The target was a DUF5615 family PIN-like protein from the Bacteroidota/Chlorobiota group.

Target sequence: MIDFVADESVDFNLISTLRDKNYNVISILEDFSGVSDSKVLGIAAQHNAILLTEDKDFGKLVIRLKFKHSGILLIRLEGMKSYDKTNLFLKTINQHKENMRQNFSVLTSRNLRIRQLNP

Starting nanobody, numbered sequentially along the chain: QVQLQESGGGLVQAGGSLRVSCAASGRTSGLDIFAWFRQAPGKEREFLAAMVSSGRTAYGDSVRGRFTISRDYAKNSVDLQLDGLRPEDTAVYYCAAVEDFDIEEDYGDFDYWGQGTQVTVSS

Co-folded model of the target and the binder:
């Protein structure tokens, strides 16, 4: 069972941290480098996995173009020290993973926002 | 307020190319995403390509590799190069745009639409 698909924008330390906690993560950079946004979304949907991204512009496109997805987490933790970033990220995943399914979620240092975008 | 005007449509033979342009006028400094769609008679509107003001792009699967979205800074336009055209590409091509928005808050559709430009591909 695949828990997450991480696109090419995701800091690999976050992927490693998830794997250390026994989450199953597909890294687009490792296994599918160079594929389109549509293909990345398709891979995540095929596995009923949450798509991880740090690409704010991709997030904007998802919102406006209403791309179909099985759950997206936009990680906006720039400027955090690596240890603090991985701790907050792991805590968020441990507490909210199931709530993020089918939803568009944004994680910042201040909060996690989870919402449904698809009608 | 913003107005979008498409141009560059026309009749072309299969295998040919066209460049359609989307010129924006009015209060354009806040526009963040431009997108191209098309709609053929009896079909739903289809997403083709989009560009964020940062330069980030996305493409629809049906046109990936044949169509290219780009900015023309001299004309202040967002263009779509249509290569390898087929009769199935015959449609009205629409430009759309939306202003910058707070990704944590805003979930609307595109705010501005052009009237469209006809592309007809003969066999």

Every structure and binding outcome here came from prediction, not measurement.

## Position 52 in CDR2

Given V52→K, the model expected diminished binding, and the starting design remained the incumbent. The valine had rested against target D57 and L61. Lysine kept those contacts and formed a salt bridge with D57, but also brought its charge close to target K60. That repulsion may have outweighed the new ion pair.

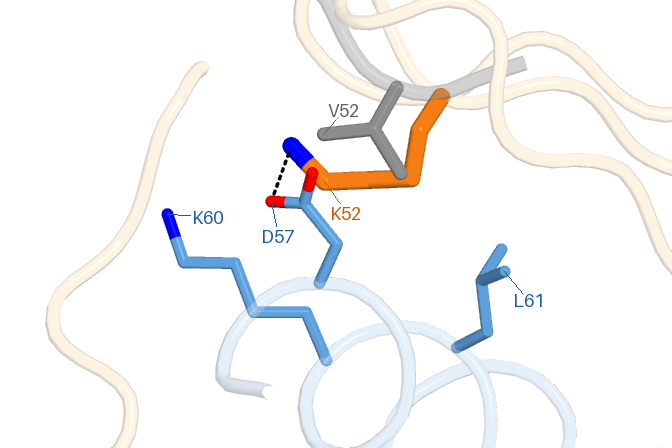
V52→K beside target D57, K60 and L61, with the old side chain gray, the new one orange and target residues blue. Each close-up shows one of several predicted models, with close polar atoms joined by dashes; a bond that most other predictions lack is treated as absent in the text.

## Four changes in CDR3

The F101→V/I103→M/E104→R/Y107→L variant was predicted to reduce affinity and was set aside. Binder F101 had lain against target K60, I63 and R64, E104 against V106, and Y107 against R115 and L117. Their replacements only grazed the target, while methionine kept part of the isoleucine's contacts. Lost packing probably explained the decline, though no single change could be blamed.

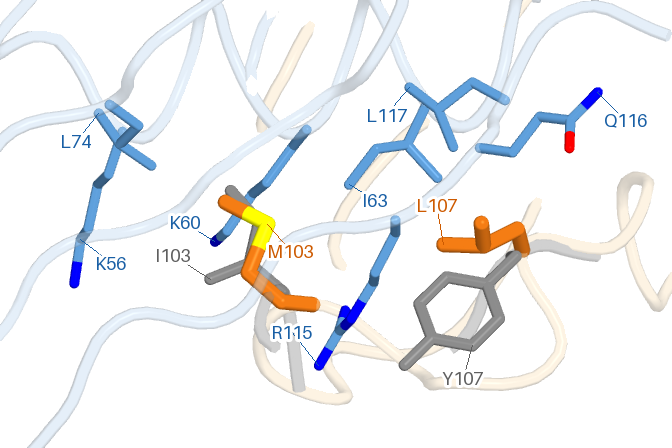
I103→M and Y107→L among target K56, K60, I63, L74, R115 and L117.

## Position 103 in CDR3

With I103→V, the binder was predicted to bind better, and this variant became the incumbent. Valine retained contact with target K60, I63 and L74, but gave up K56, G59, F104 and a backbone hydrogen bond to R115. Elsewhere, binder E105 gained a salt bridge with target R113, and binder F37 and R56 packed against target L65 and D55, respectively. The smaller side chain may have let the surrounding interface settle more favorably.

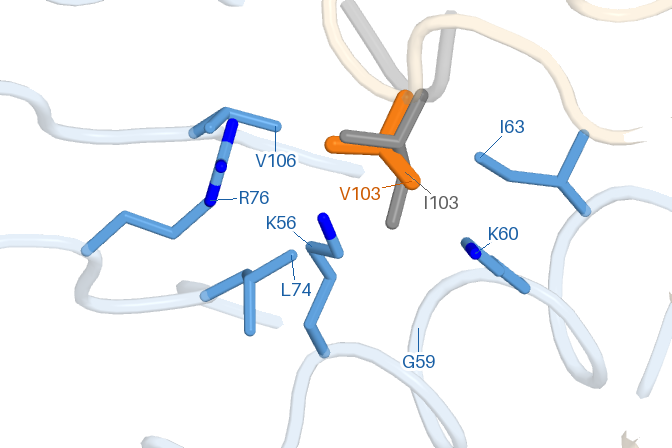
I103→V with target K56, G59, K60, I63 and L74.

## Position 107 in CDR3

The modelled interface after Y107→E was about as stable as before, so tyrosine stayed. It had contacted target I63, F104, R115 and L117 and made a backbone hydrogen bond to K66, whereas glutamate kept only L117. Binder G108 also lost its bond to target R64. New backbone hydrogen bonds from binder V103 and D106 to target R115 may have compensated.

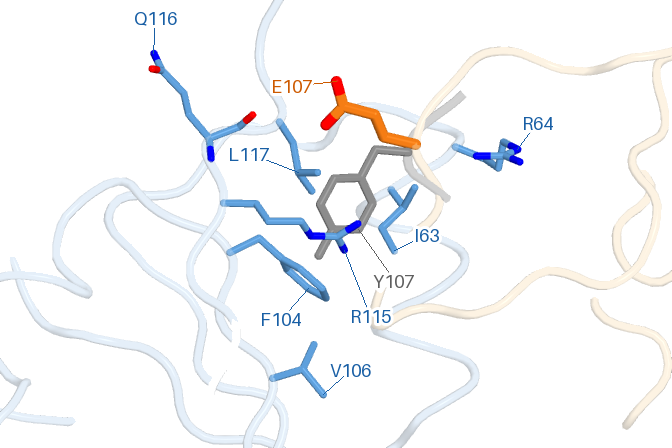
Y107→E near target I63, F104, R115 and L117.

## Valine at position 101

Given F101→V, the model expected weaker binding, and the incumbent stood. The phenyl ring had packed against target K60, I63 and R64, but valine only brushed K60 and R64. Binder I33 and F37 also lost contact with target L61 and L65. A new salt bridge between binder D102 and target R76 apparently could not make up for the lost packing.

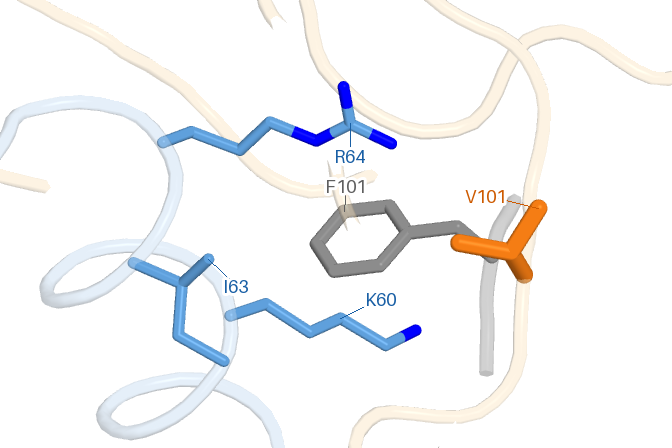
F101→V facing target K60, I63 and R64.

## Changes across CDR2 and CDR3

The S54→Y/R56→L/E105→V/G108→R variant was predicted to reduce affinity sharply and was discarded. In the incumbent, S54 had hydrogen-bonded to target D57, R56 had paired with target D37 and D55, E105 had paired with target R113, and G108 had made a backbone bond to target R64. The variant could not be placed reliably, so the loss of these polar links was only a likely explanation.

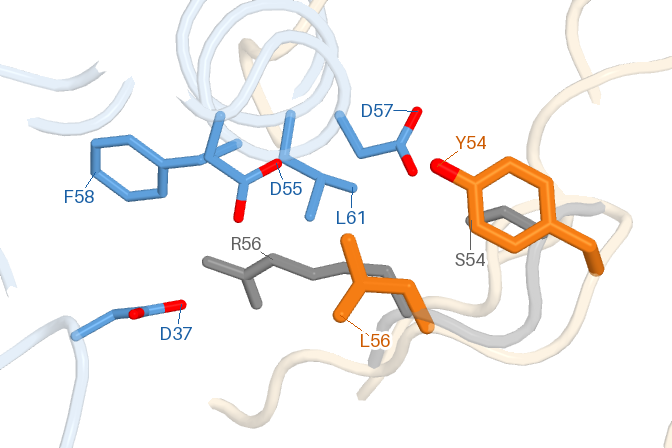
R56→L and S54→Y laid onto the incumbent's pose, near target D37, D55, D57 and F58.

## Positions 56, 101, 103 and 105

With R56→E/F101→L/V103→K/E105→L, the binder was expected to bind far worse, and none of the changes was kept. No dependable pose emerged. In the old arrangement, glutamate would have faced target D37 and D55, and lysine would have entered a largely nonpolar site beside target K60. Both suggested charge conflict, though their effects could not be separated from those of the two leucines.

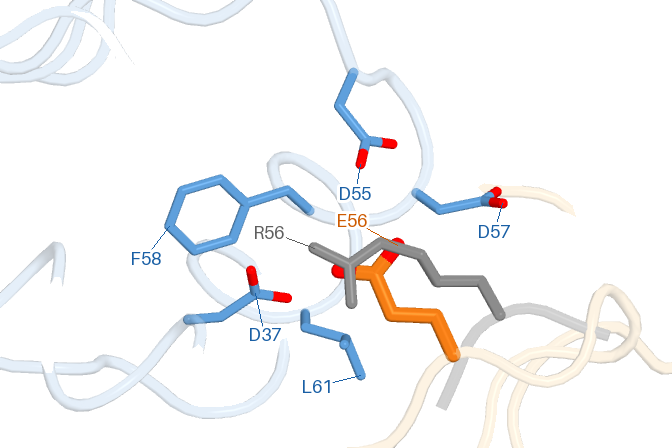
R56→E with target D37, D55, D57, F58 and L61.

## Positions 98, 100, 105 and 106

After V98→R/D100→Y/E105→Y/D106→L, the predicted interface was far less stable, and the incumbent stayed. The changes removed the acidic partners of target K60, R113 and R64, and put arginine where valine had touched target R64. The variant's pose was uncertain, but its CDR3 plausibly no longer complemented this basic surface.

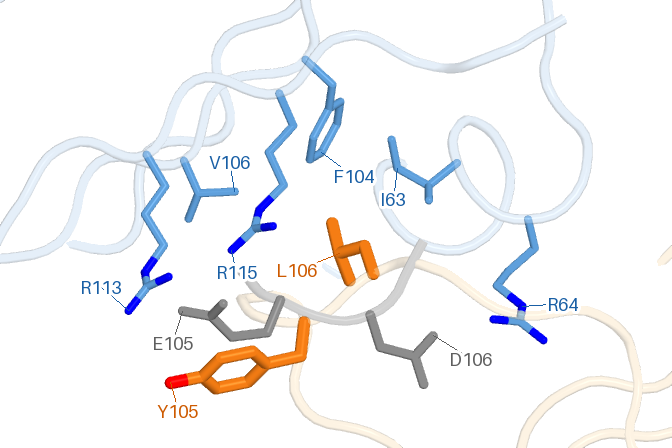
D106→L and E105→Y near target I63, R64, R113 and R115.

## Tyrosine at position 101

Given F101→Y, the model expected greatly diminished binding, and phenylalanine was retained. Tyrosine lost the contact with target I63 and scarcely reached K60 and R64. Binder I33 and F37 lost packing against target L61 and L65, and binder E105 lost its salt bridge. Since only a hydroxyl had been added, the site seemed intolerant of extra length or polarity.

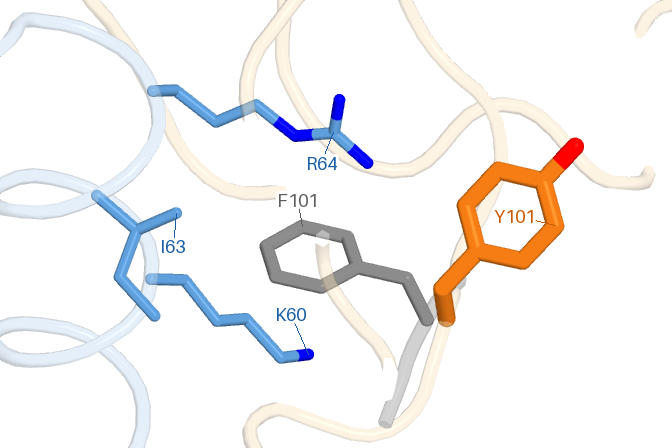
F101→Y beside target K60, I63 and R64.

## Methionine at position 101

F101→M was computed to be an affinity-reducing change and was not adopted. Methionine made only glancing contact with target K60 and R64, and the same supporting contacts disappeared as with tyrosine. Taken with the valine and tyrosine variants, this suggested that the site favored the shape of an unsubstituted phenyl ring as well as its hydrophobicity.

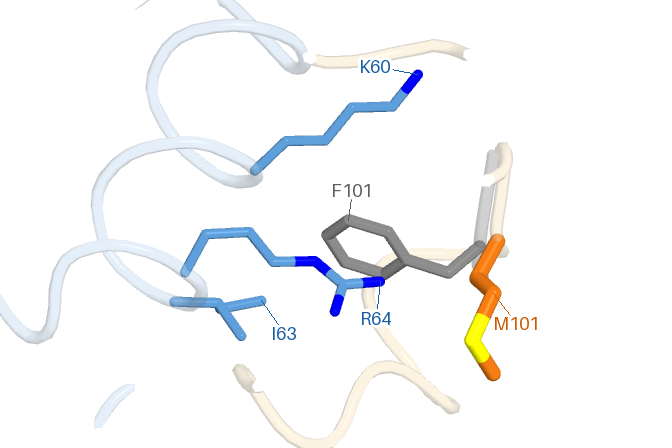
F101→M beside target K60, I63 and R64.

## Position 110 in CDR3

With F110→L, the binder was predicted to bind better, and the change joined I103→V in the incumbent. Leucine touched target R64 and L65 more lightly than phenylalanine had, while binder I33 gained contact with target R64 and binder A58 with target F67. The local contacts did not explain the gain, but reduced bulk may have allowed a closer fit elsewhere.

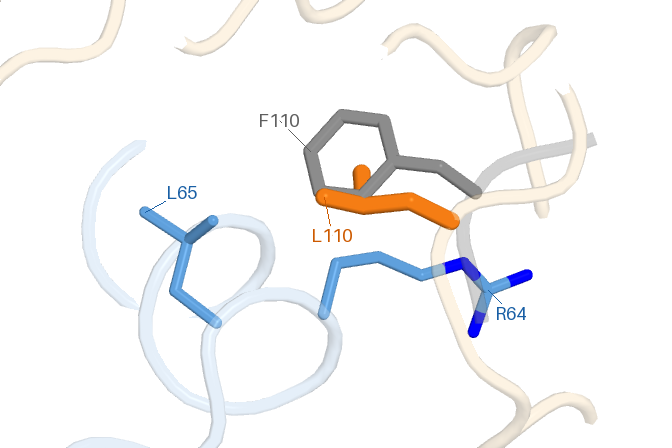
F110→L next to target R64 and L65.

## Position 111 in CDR3

The modelled interface after D111→Q was about as stable as before, and the incumbent was unchanged. Neither residue held a steady contact with the target. Binder G108 lost a backbone hydrogen bond to target K66 at no evident cost.

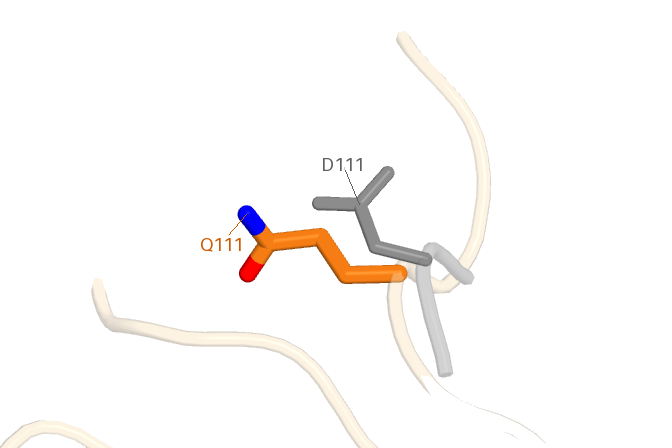
D111→Q, with no target residue near enough to draw.

## Position 57 in CDR2

Given T57→I, the model expected essentially unaltered binding, so threonine stayed. Both side chains only skimmed target D37, probably too lightly for their difference in polarity to matter.

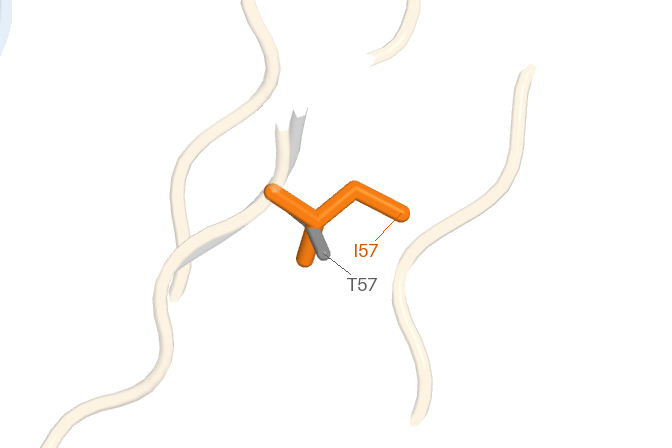
T57→I, with no target residue close enough to show.

## Changes across CDR1 and CDR3

The D32→P/D100→S/V103→R/D109→N variant was predicted to reduce affinity severely and was dropped. Binder D32 and D100 had both paired with target K60, and D109 with target K66. The changes removed those charges and put a long cation at the V103 site, beside target K56 and K60. Charge mismatch was a reasonable inference, although there was no reliable pose to confirm it.

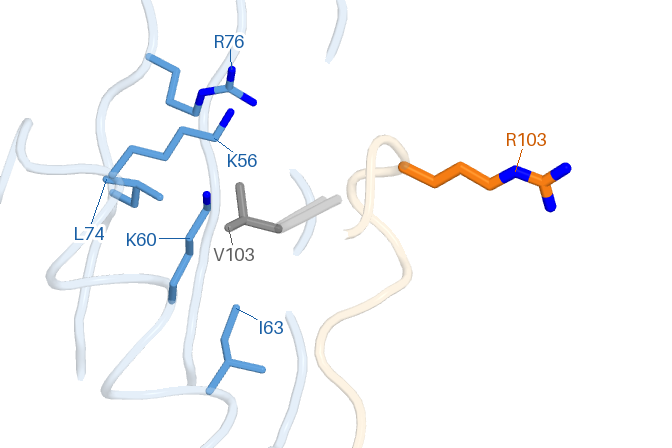
V103→R laid onto the incumbent's pose, among target K56, K60, I63, L74 and R76.

## Position 34 in CDR1

With F34→Y, the binder was expected to bind about the same, and the incumbent stood. Neither ring made steady contact with the target, which presumably left the added hydroxyl little to influence.

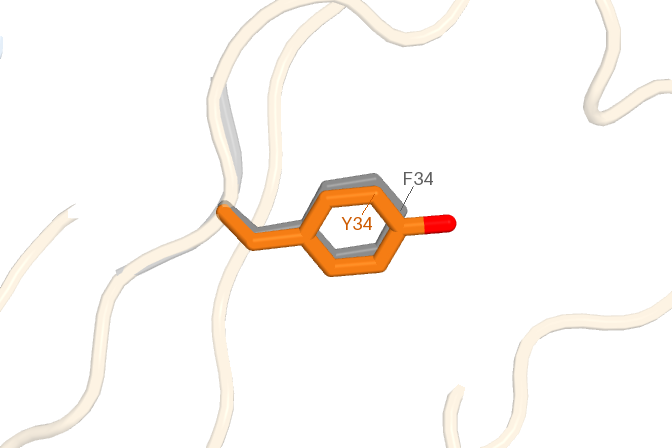
F34→Y, with no target residue within drawing range.

## Positions 100, 103, 108 and 109

After D100→L/V103→T/G108→S/D109→R, the computed interface was much less stable, and the variant was rejected. Salt bridges to target K60 and K66 vanished, and the new leucine and arginine merely grazed target R64. Binder positions 103 and 108 lost all steady contact, and binder E104 parted from target R76 and T108. Much of the loop seemed to have disengaged, with no single change identifiable as the cause.

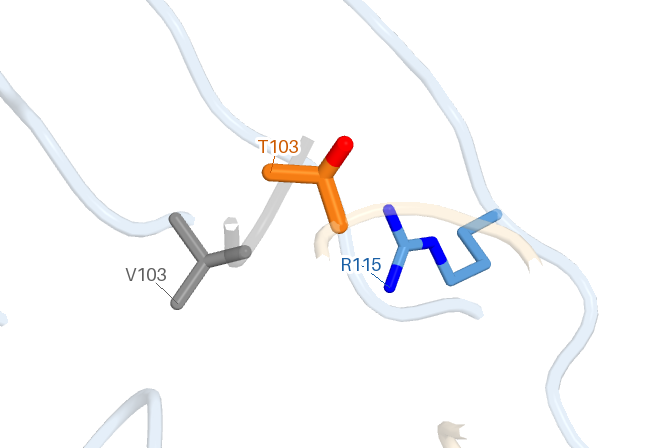
V103→T near target R115, with the old binder laid onto the new pose.

## Positions 34, 58, 105 and 111

Given F34→Y/A58→S/E105→D/D111→Q, the model expected improved binding, and all four changes entered the incumbent. Serine exchanged alanine's packing against target F67 for a hydrogen bond to target D37, while the shorter aspartate preserved the salt bridge with target R113. The changes at 34 and 111 made no steady contacts and had each been neutral alone. That pointed toward positions 58 and 105, but neither was tested separately.

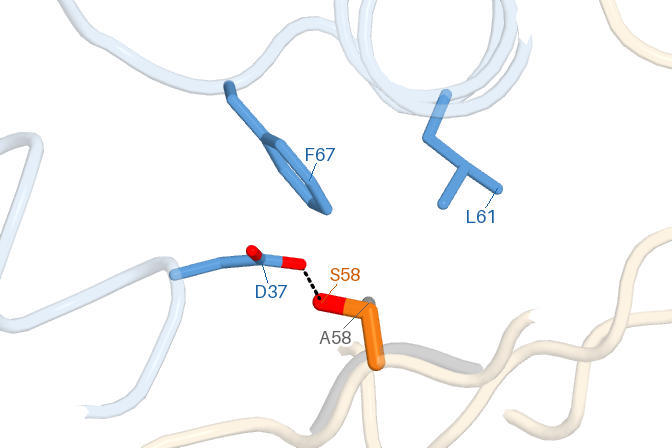
A58→S with target D37, L61 and F67.

## Position 98 in CDR3

The predicted interface after V98→Y was about as stable as before, so valine remained. Tyrosine kept the contact with target R64 and added L65. However, binder V103 lost contact with target I63, and binder D105 lost its salt bridge with target R113 while gaining a backbone bond to R115. Gains and losses appeared to cancel.

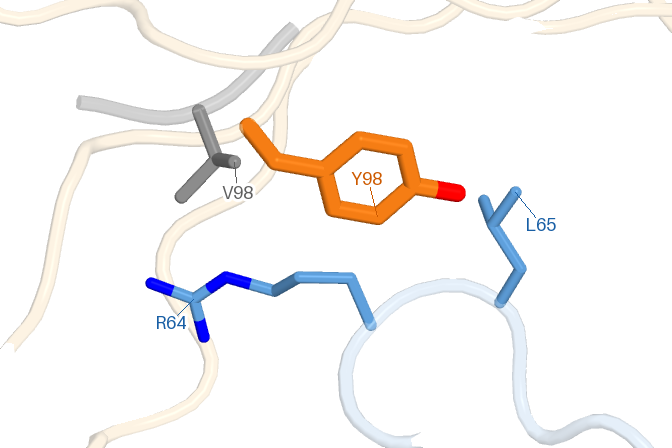
V98→Y against target R64 and L65.

## What the predictions favored

The best design carried F34→Y/A58→S/I103→V/E105→D/F110→L/D111→Q and was predicted to bind far better than the starting nanobody, with a confidently modelled interface.

Final sequence: QVQLQESGGGLVQAGGSLRVSCAASGRTSGLDIYAWFRQAPGKEREFLAAMVSSGRTSYGDSVRGRFTISRDYAKNSVDLQLDGLRPEDTAVYYCAAVEDFDVEDDYGDLQYWGQGTQVTVSS

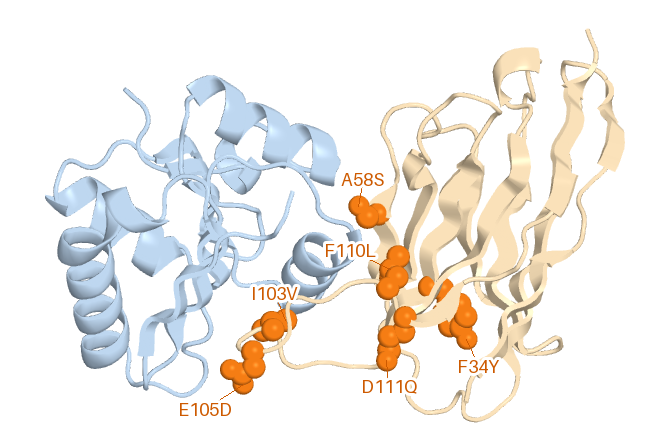
The final complex, with the target pale blue, the binder pale orange and side chains that differ from the start as orange spheres.

The predictions favored nonpolar packing along the target's helical stretch from K60 to L65, supplied by binder I33, F37, F47, V52, V98, F101 and V103. Phenylalanine outperformed every alternative tried at 101. More bulk was not generally useful: valine was preferred to isoleucine at 103 and leucine to phenylalanine at 110, and tyrosine brought no gain at 98.

Around this core, the favored binder matched the target's charges. Its acidic D32, D100, E104, D105, D106 and D109 met target K60, R76, R113, R64 and K66, while its S54, R56 and S58 offered hydrogen bonds and a positive charge to target D37, D55 and D57. Support for these polar positions came from contacts and combined changes, so their individual importance remained uncertain.

Binder positions 34, 57, 107 and 111 tolerated the single changes tried. The predictions argued against lysine at 52, against replacing F101, and against combinations that stripped acidic residues from the loops or brought positive charge toward the target's basic face.